# Reshaping a minibinder against a single-stranded DNA-binding protein

The target is the single-stranded DNA-binding protein of Prevotella intermedia, or possibly one domain of it.

Target sequence: MLNAEIIGNLGCDAETRVNNGEKFYTFRVASSYKYVNKKTGEIVTETTWVSIVSRFLSEGILQYLKKGTKVFIRGRLEVKPYYGKDGKEHIGVNITANEVELCGGKSEDQNTETTESTNTNNNKIEDSDEPF

Starting binder sequence: SEEEYEEFLRAVYESGARFLRSLLEDNGGELSDELEDEVYGFMHNMLNLIGAEFGFDIDLSVKEFHNFVDSFIESFLAQ

Predicted complex (target, then binder):
């Protein structure tokens, strides 16, 4: 079993699907990591897109799973390669979630110049004020 | 069953259509080679995620996968 935990922002509204009368939900999450390049002093942001499927959402959470919403995801990780049109190998990253939780209040999804969910405990690392 | 497989394919197609429409809207209606590669990645992920939910173990060759995505794009653009 390979498990992962991520925090990130939805890239689209969650979709509801049905199989055999049972619902499941799909969405994509952008998880970003910032660090300072020790050679240049520049802030580097690395973003990983992860596709999510879940059969279980806490009561009422679905209505909040909109583009830009910040969430915590835990579940079974699958990494599957594919060849793109460019002929190069790419890596698909998927999580079958058993936990989906909201990470505080909803922020603006596209122009978060100052984000509340922040940034304040790493003054030595220029934590730019972007939540995505 | 064949009915489940058709439902599975329809679900993948519908997710792809929403993604591609949004992608085109965000990029001025153009589908560049770079944007097509994004469609490949999205469709790959949907085949696997939705397939797992329907109980299908999707194992397409590279050629089969490319034909699937190319047919989807062609069908979408023909609307």
């Amino acid at each position: 079993m390979l498990n992962a935990e991520i925090i990130g922002n939805l890239g689209c509204d969650a979709e509801t699907r049905v199989n055999n009368g049972e619902k499941f939900y799909t969405f994509r999450v952008a998880s970003s990591y910032k660090y300072v390049n020790k050679k240049t002093g520049e802030i580097v942001t690395e973003t990983t897109w992860v596709s999510i499927v879940s059969r279980f959402l806490s009561e009422g959470i679905l209505q909040y799973l909109k583009k830009g919403t910040k969430v915590f995801i835990r579940g079974r990780l699958e990494v599957k390669p594919y060849y793109g049109k460019d002929g190069k190998e790419h890596i698909g990253v998927n999580i079958t979630a058993n936990e989906v939780e909201l990470c505080g209040g909803k922020s603006e999804d596209q122009n978060t110049e100052t984000t509340e969910s922040t940034n304040t405990n790493n003054n030595k690392i220029e934590d730019s004020d972007e939540p995505f | 069953s064949e009915e489940e497989y058709e439902e599975f394919l329809r679900a993948v197609y519908e997710s792809g259509a929403r993604f591609l429409r949004s992608l085109l809207e965000d990029n001025g209606g153009e589908l560049s080679d770079e944007l097509e590669d994004e469609v490949y990645g999205f469709m790959h992920n949907m085949l696997n995620l939705i397939g797992a939910e329907f109980g299908f173990d999707i194992d397409l060759s590279v050629k089969e996968f490319h034909n699937f995505v190319d047919s989807f794009i062609e069908s979408f653009l023909a609307q």

Every verdict on binding here comes from a computed assessment of a predicted structure, so neither structures nor outcomes are measured.

## Helices 1 and 2 and the target's charged residues

What does R18->K + N48->Q + E53->W do to the starting binder?

Result: Predicted affinity falls sharply, and the model cannot place the variant with confidence. Originally, binder R18 forms a salt bridge with target E15, N48 rests against target K80, and E53 pairs with target R55. Tryptophan cannot supply that last charge pairing, a plausible cost, though the milder mutations may contribute.

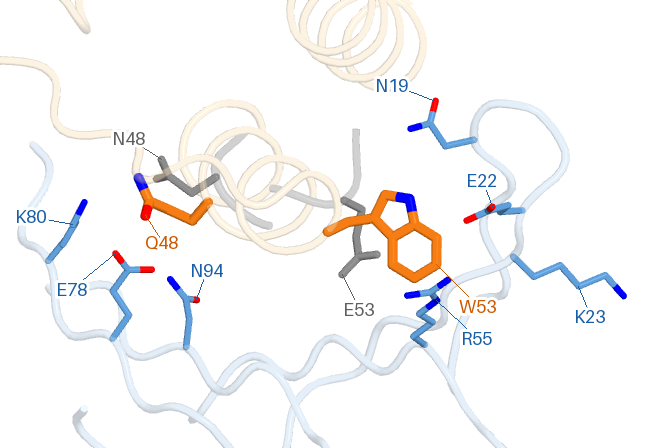
E53->W and N48->Q near target N19, R55 and K80, with old side chains in gray, new ones in orange and target residues in blue. These views use one predicted model apiece and draw its polar contacts as dashes; only those that persist from model to model count as bonds in the text.

How does D37->V + F54->S compare with the start?

Result: It is a much poorer predicted binder, with no reliable bound arrangement. In helix 2, D37 hydrogen bonds to the backbone of target K85 and D86, while F54 lies against target N19 and F24. Valine's side chain cannot hydrogen bond and serine has no ring, so either loss could matter.

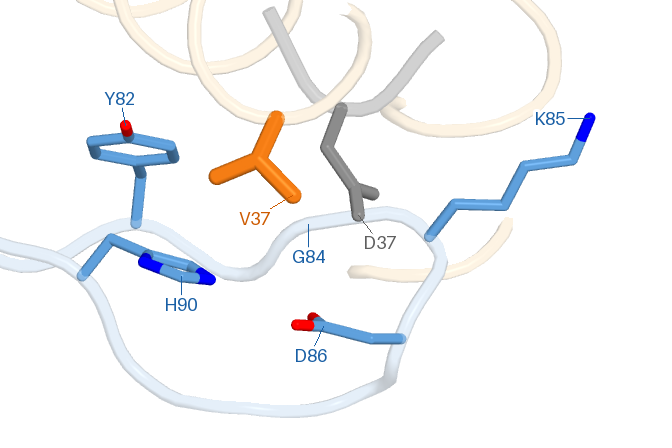
D37->V beside target G84, K85 and D86.

What follows from R18->E + E36->R + Y40->K?

Result: Predicted affinity is far lower, and the binder's position becomes uncertain. The starting salt bridges join binder R18 to target E15 and binder E36 to target K85, and both charge reversals would put like charges together. Lysine at 40 also replaces a ring lying on target G84 and K85, adding another possible repulsion.

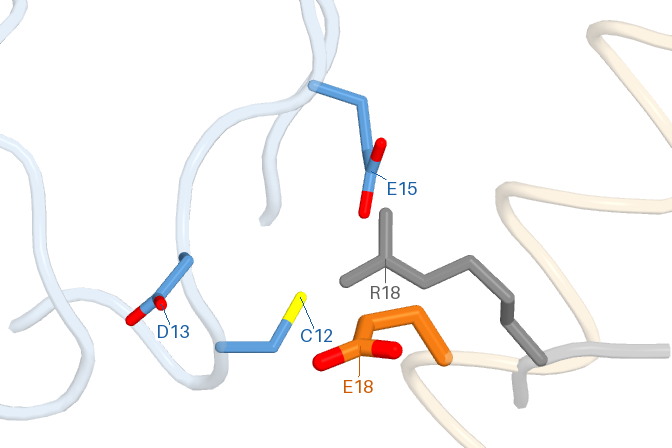
R18->E near target D13 and E15.

## Helices 2 and 3 along the target's strands

How does the binder fare with E36->G + F54->M + V62->Y?

Result: By the model, it is much less likely to bind, and no dependable complex emerges. Glycine removes the salt bridge to target K85 and tends to destabilize helices. Methionine trades the flat ring beside target F24 for a flexible chain, and tyrosine adds bulk where V62, in helix 3, meets target Y83. Their effects cannot be separated.

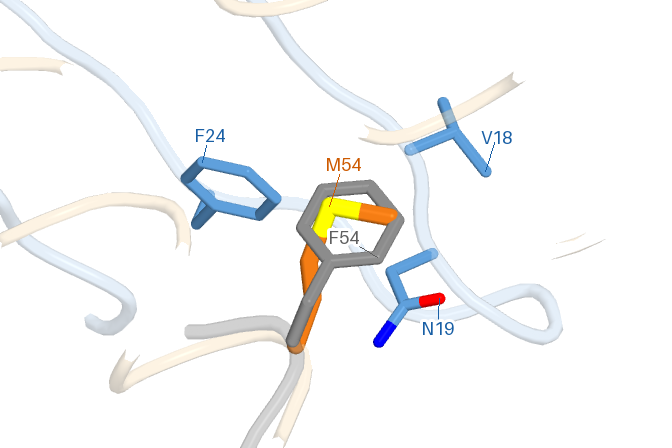
F54->M beside target V18, N19 and F24.

What about G41->M + F65->Q?

Result: Predicted affinity decreases greatly, leaving the docking unresolved. Both binder positions face target Y82, which G41 only grazes and F65 leans against. Methionine may crowd the space that glycine leaves open, while glutamine gives up an aromatic contact.

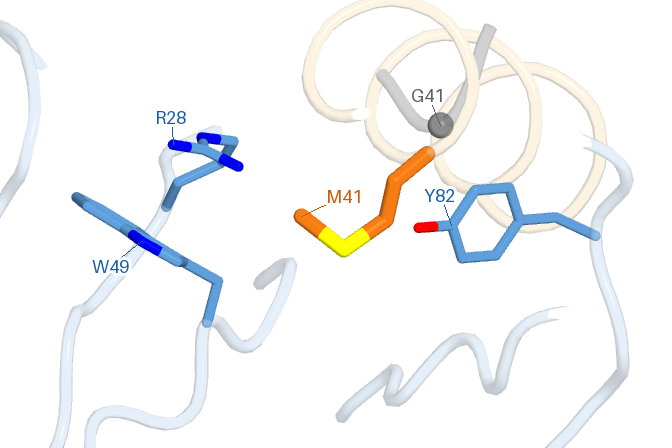
G41->M near target R28, W49 and Y82.

What is the effect of E53->R + F54->M?

Result: The variant is a far poorer predicted binder than the start, without a trustworthy placement. Binder E53 touches target F24 and V53 as well as pairing with R55. Arginine would set a positive charge against R55, a likely penalty, but the neighboring F54 ring disappears at the same time.

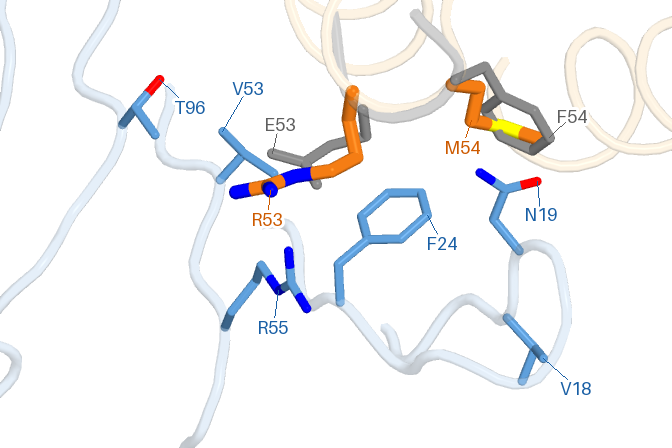
E53->R and F54->M near target N19, F24, V53 and R55.

Where does N45->Y + F54->H leave the design?

Result: Predicted affinity falls steeply, and the model finds no convincing fit. Binder N45 sits against target S51 and N94 and hydrogen bonds to S51, in a spot that may be too tight for tyrosine. Histidine keeps a ring at 54 but offers target F24 a smaller, more polar partner.

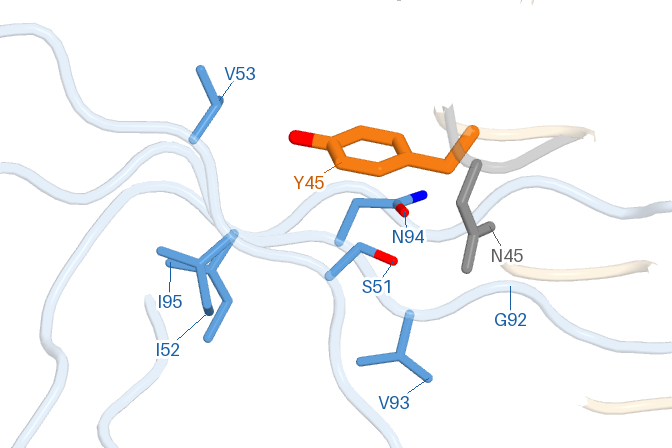
N45->Y beside target S51, I52 and N94.

And H44->N + F54->Y?

Result: This variant is much less likely to bind, by the model, and its orientation is uncertain. Binder H44 hydrogen bonds to the backbone of target K80 and contacts K80 and Y82. Asparagine could still hydrogen bond but offers less surface, while tyrosine adds a hydroxyl at 54. Every replacement of F54 so far has had company, so its importance remains an inference.

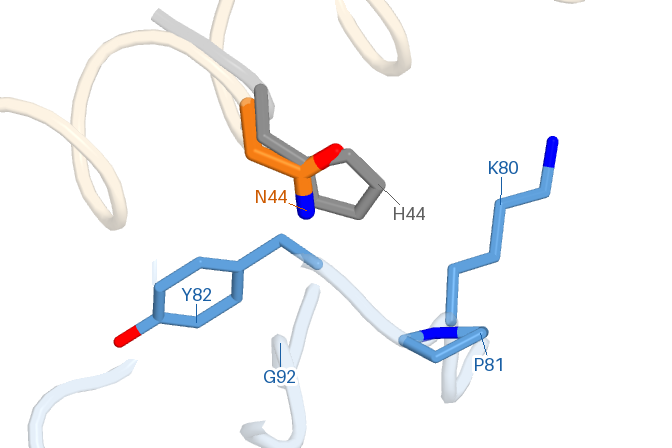
H44->N near target K80, P81, Y82 and G92.

## Around the target's K85 loop, and across to helix 1

What happens with D37->Q + G41->W?

Result: Predicted affinity is much lower, with no well-defined complex. Glutamine removes the charge from binder D37, which hydrogen bonds to the backbone of target K85 and D86. Tryptophan puts the largest side chain where glycine just brushes target Y82. As with methionine at 41, crowding is a reasonable but unproven explanation.

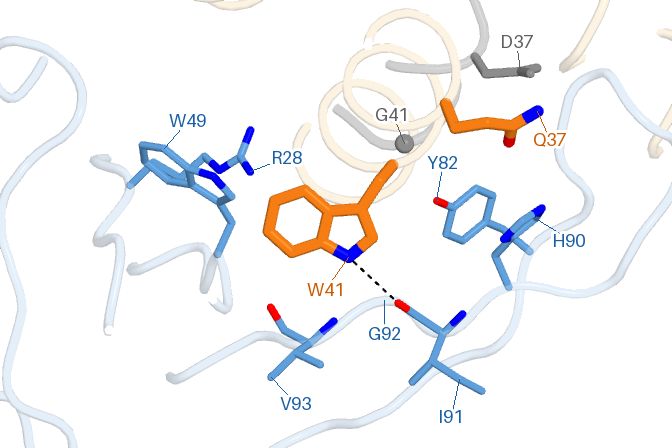
D37->Q and G41->W near target R28, W49, Y82 and H90.

How does S15->A + Y40->W perform?

Result: Predicted affinity decreases sharply, and the model cannot settle on a binding mode. Alanine lacks the hydroxyl with which binder S15 hydrogen bonds to target E15. Tryptophan stays aromatic, but may fit less well than Y40 over target G84 and K85. The starting design is still the best design so far.

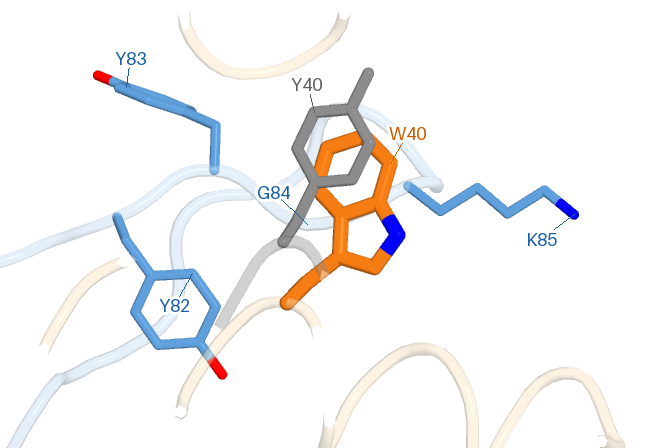
Y40->W beside target Y83, G84 and K85.

What comes of A11->Q + D37->E + F42->Y?

Result: Predicted affinity rises greatly, making this the best design so far, and all three mutations carry forward. Binder A11 only skims target R17, whereas Q11 hydrogen bonds to R17 through its own backbone and also bonds to the backbone of target V18. E37 keeps the backbone hydrogen bonds to target K85 and D86 and extends its contact to G84, despite the nearby negative charge of D86. Y42 rests on target R28 as phenylalanine did.

Elsewhere, binder I50 gains contact with target R17 and H66 bonds to the backbone of target G84, while binder E14 loses its salt bridge to R17. The added backbone bonds may explain the gain, though no single mutation can take the credit.

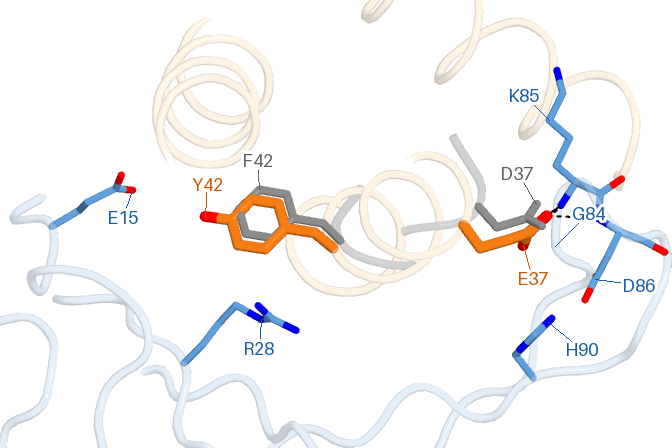
D37->E and F42->Y with target R28, G84, K85 and D86.

## The middle of helix 2 and the length of helix 1

On this new background, what does D26->L + N45->H do?

Result: It makes a far poorer predicted binder, one the model cannot dock reliably. Leucine removes the salt bridge between binder D26, in helix 1, and target K67. Histidine puts a ring where N45 meets target S51 and N94. Like tyrosine earlier, it may be too bulky, though neither is tested alone.

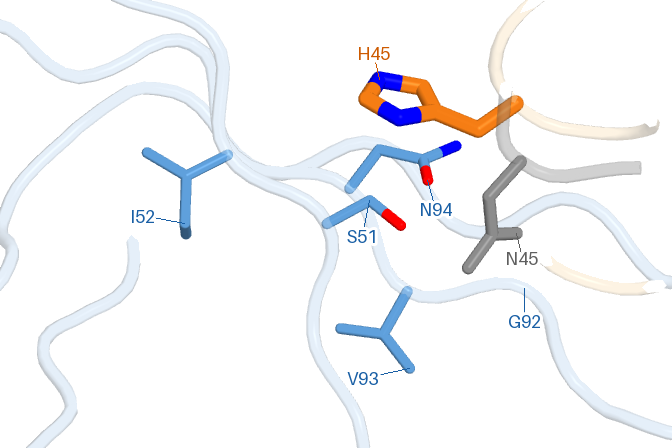
N45->H beside target S51, V93 and N94.

How does R18->V + H44->F compare with the best design so far?

Result: Predicted affinity increases, and both mutations are kept. Binder V18 still touches target E15, as arginine did. F44 gives up histidine's hydrogen bond to the K80 backbone but spreads its contact from target K80 and Y82 to P81 and G92. That broader nonpolar contact plausibly drives the gain, although valine may share in it. Binder S15 also loses a hydrogen bond to target R17.

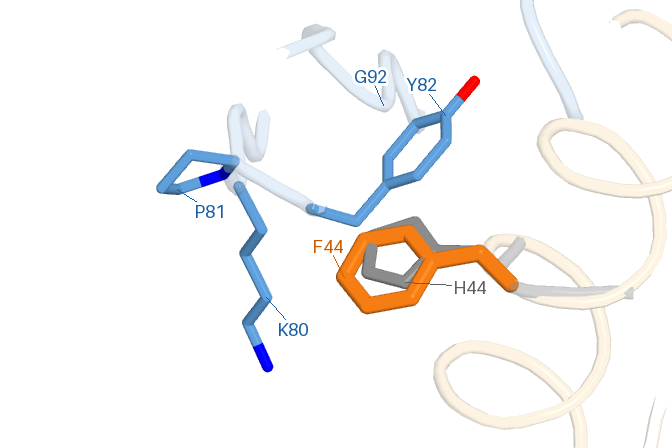
H44->F against target K80, P81, Y82 and G92.

What does S15->Y + M46->Y change?

Result: The binder becomes much less likely to bind, by the model, and its placement is no longer clear. Binder S15 hydrogen bonds to target E15, while M46 makes only glancing contact with target S51. Two large rings may not fit here. Both variants that replace S15 fare badly, each alongside another mutation.

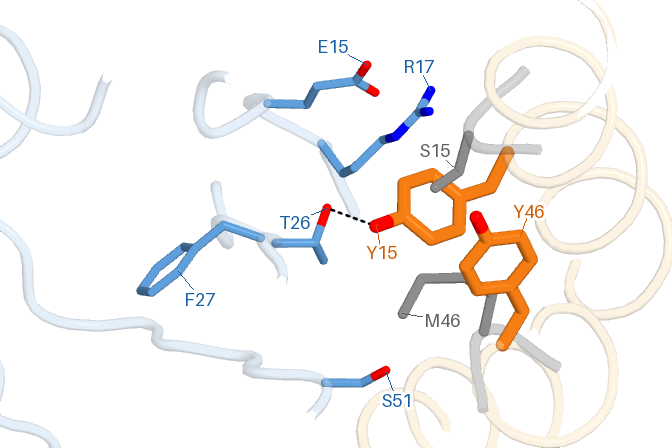
S15->Y and M46->Y near target E15, R17, T26 and S51.

What is the outcome of E4->K + S22->D?

Result: Predicted affinity is higher, so this becomes the best design so far and both mutations stay. Near the start of helix 1, E4 by now only brushes target N20, whereas K4 hydrogen bonds to both N19 and N20. Lysine's long, flexible donor suits these asparagines. Binder S22 grazes target K67 and D22 has no persistent target contact, so the contacts point toward K4 without isolating it.

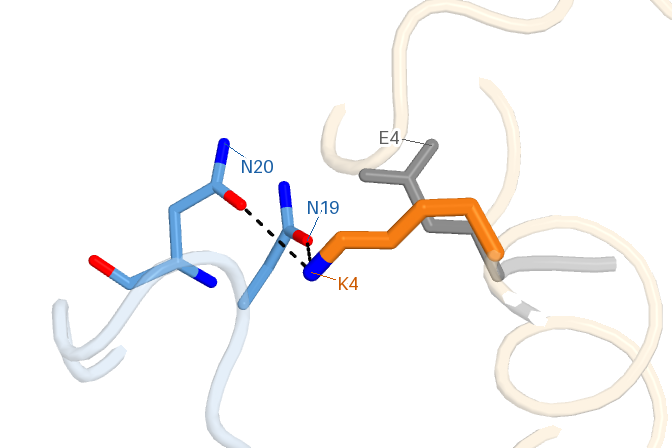
E4->K beside target N19 and N20.

## Contacts with the target's K80 to D86 stretch and K67

How does the updated design respond to E36->D + F44->K?

Result: Predicted affinity falls a long way. Binder D36 keeps the contact and salt bridge with target K85, but K44 touches only target Y82, losing K80, P81 and G92. Binder L49 also leaves target I52, while binder Q11 and N48 gain contacts with target R17 and K80, respectively. Losing the ring at 44 looks like the main cost, perhaps worsened by a positive charge near K80.

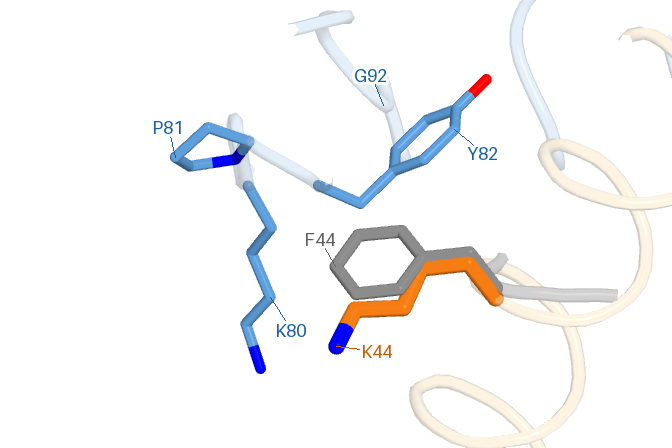
F44->K near target K80, P81, Y82 and G92.

What happens with D26->Y + E37->Q + H66->Y?

Result: Predicted affinity is far lower than for the best design so far. Binder Y26 only grazes target K67, where aspartate made a salt bridge. Q37 keeps its backbone hydrogen bond to target K85 but loses the one to D86. Y66 touches and bonds to target G84 but loses the bond to the Y83 backbone, and binder Y40 slips off G84. Removing the like charge beside D86 apparently does not offset these losses.

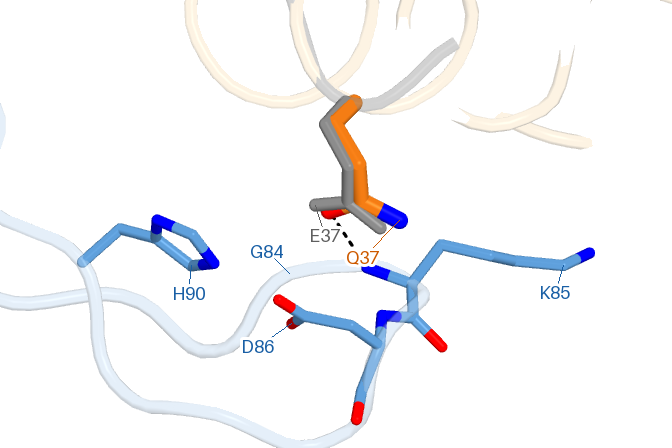
E37->Q beside target G84, K85 and D86.

What difference does D26->E + N67->S make?

Result: Predicted affinity is essentially unchanged, and neither mutation is carried forward. Binder E26 forms the same salt bridge with target K67 as aspartate, suggesting that either acid serves. The binder's own position 67, in helix 3, makes no lasting target contact as asparagine or serine.

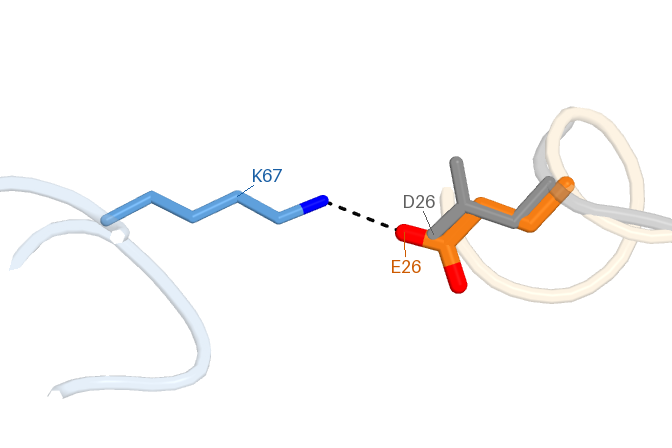
D26->E beside target K67.

## What this target wants from a binder

The best design overall carries E4->K + A11->Q + R18->V + S22->D + D37->E + F42->Y + H44->F. It is a far better predicted binder than the start, with a confidently modelled interface.

Final binder sequence: SEEKYEEFLRQVYESGAVFLRDLLEDNGGELSDELEEEVYGYMFNMLNLIGAEFGFDIDLSVKEFHNFVDSFIESFLAQ

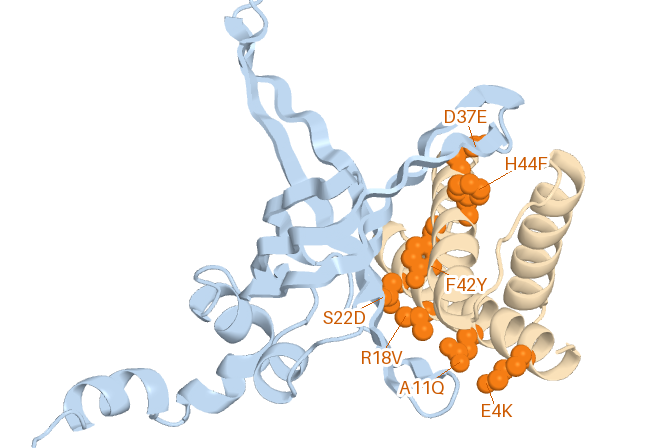
The whole final complex, with the target in pale blue, the binder in pale orange and side chains that differ from the start as orange spheres.

The predictions favor a helix 2 that lays nonpolar surface on the target's strands: binder F44 on target K80, P81, Y82 and G92, L49 on I52 and V53, and I50 and F54 on F24. Binder Y40 covers target G84 and K85, Y42 meets R28, and helix 3 adds V62 and F65 against Y83 and Y82.

Around these, the predictions favor acids at binder 26, 36 and 53, facing target K67, K85 and R55. They also favor hydrogen bonds from binder Q11, E37 and H66 to the target's backbone, from K4 to target N19 and N20, and from the small S15 and N45 to target E15 and S51.

They disfavor reversing or removing those acidic charges, adding bulk at binder 15, 41 or 45, putting lysine at 44, and replacing F54. Because every variant combines mutations, each of these preferences is an inference.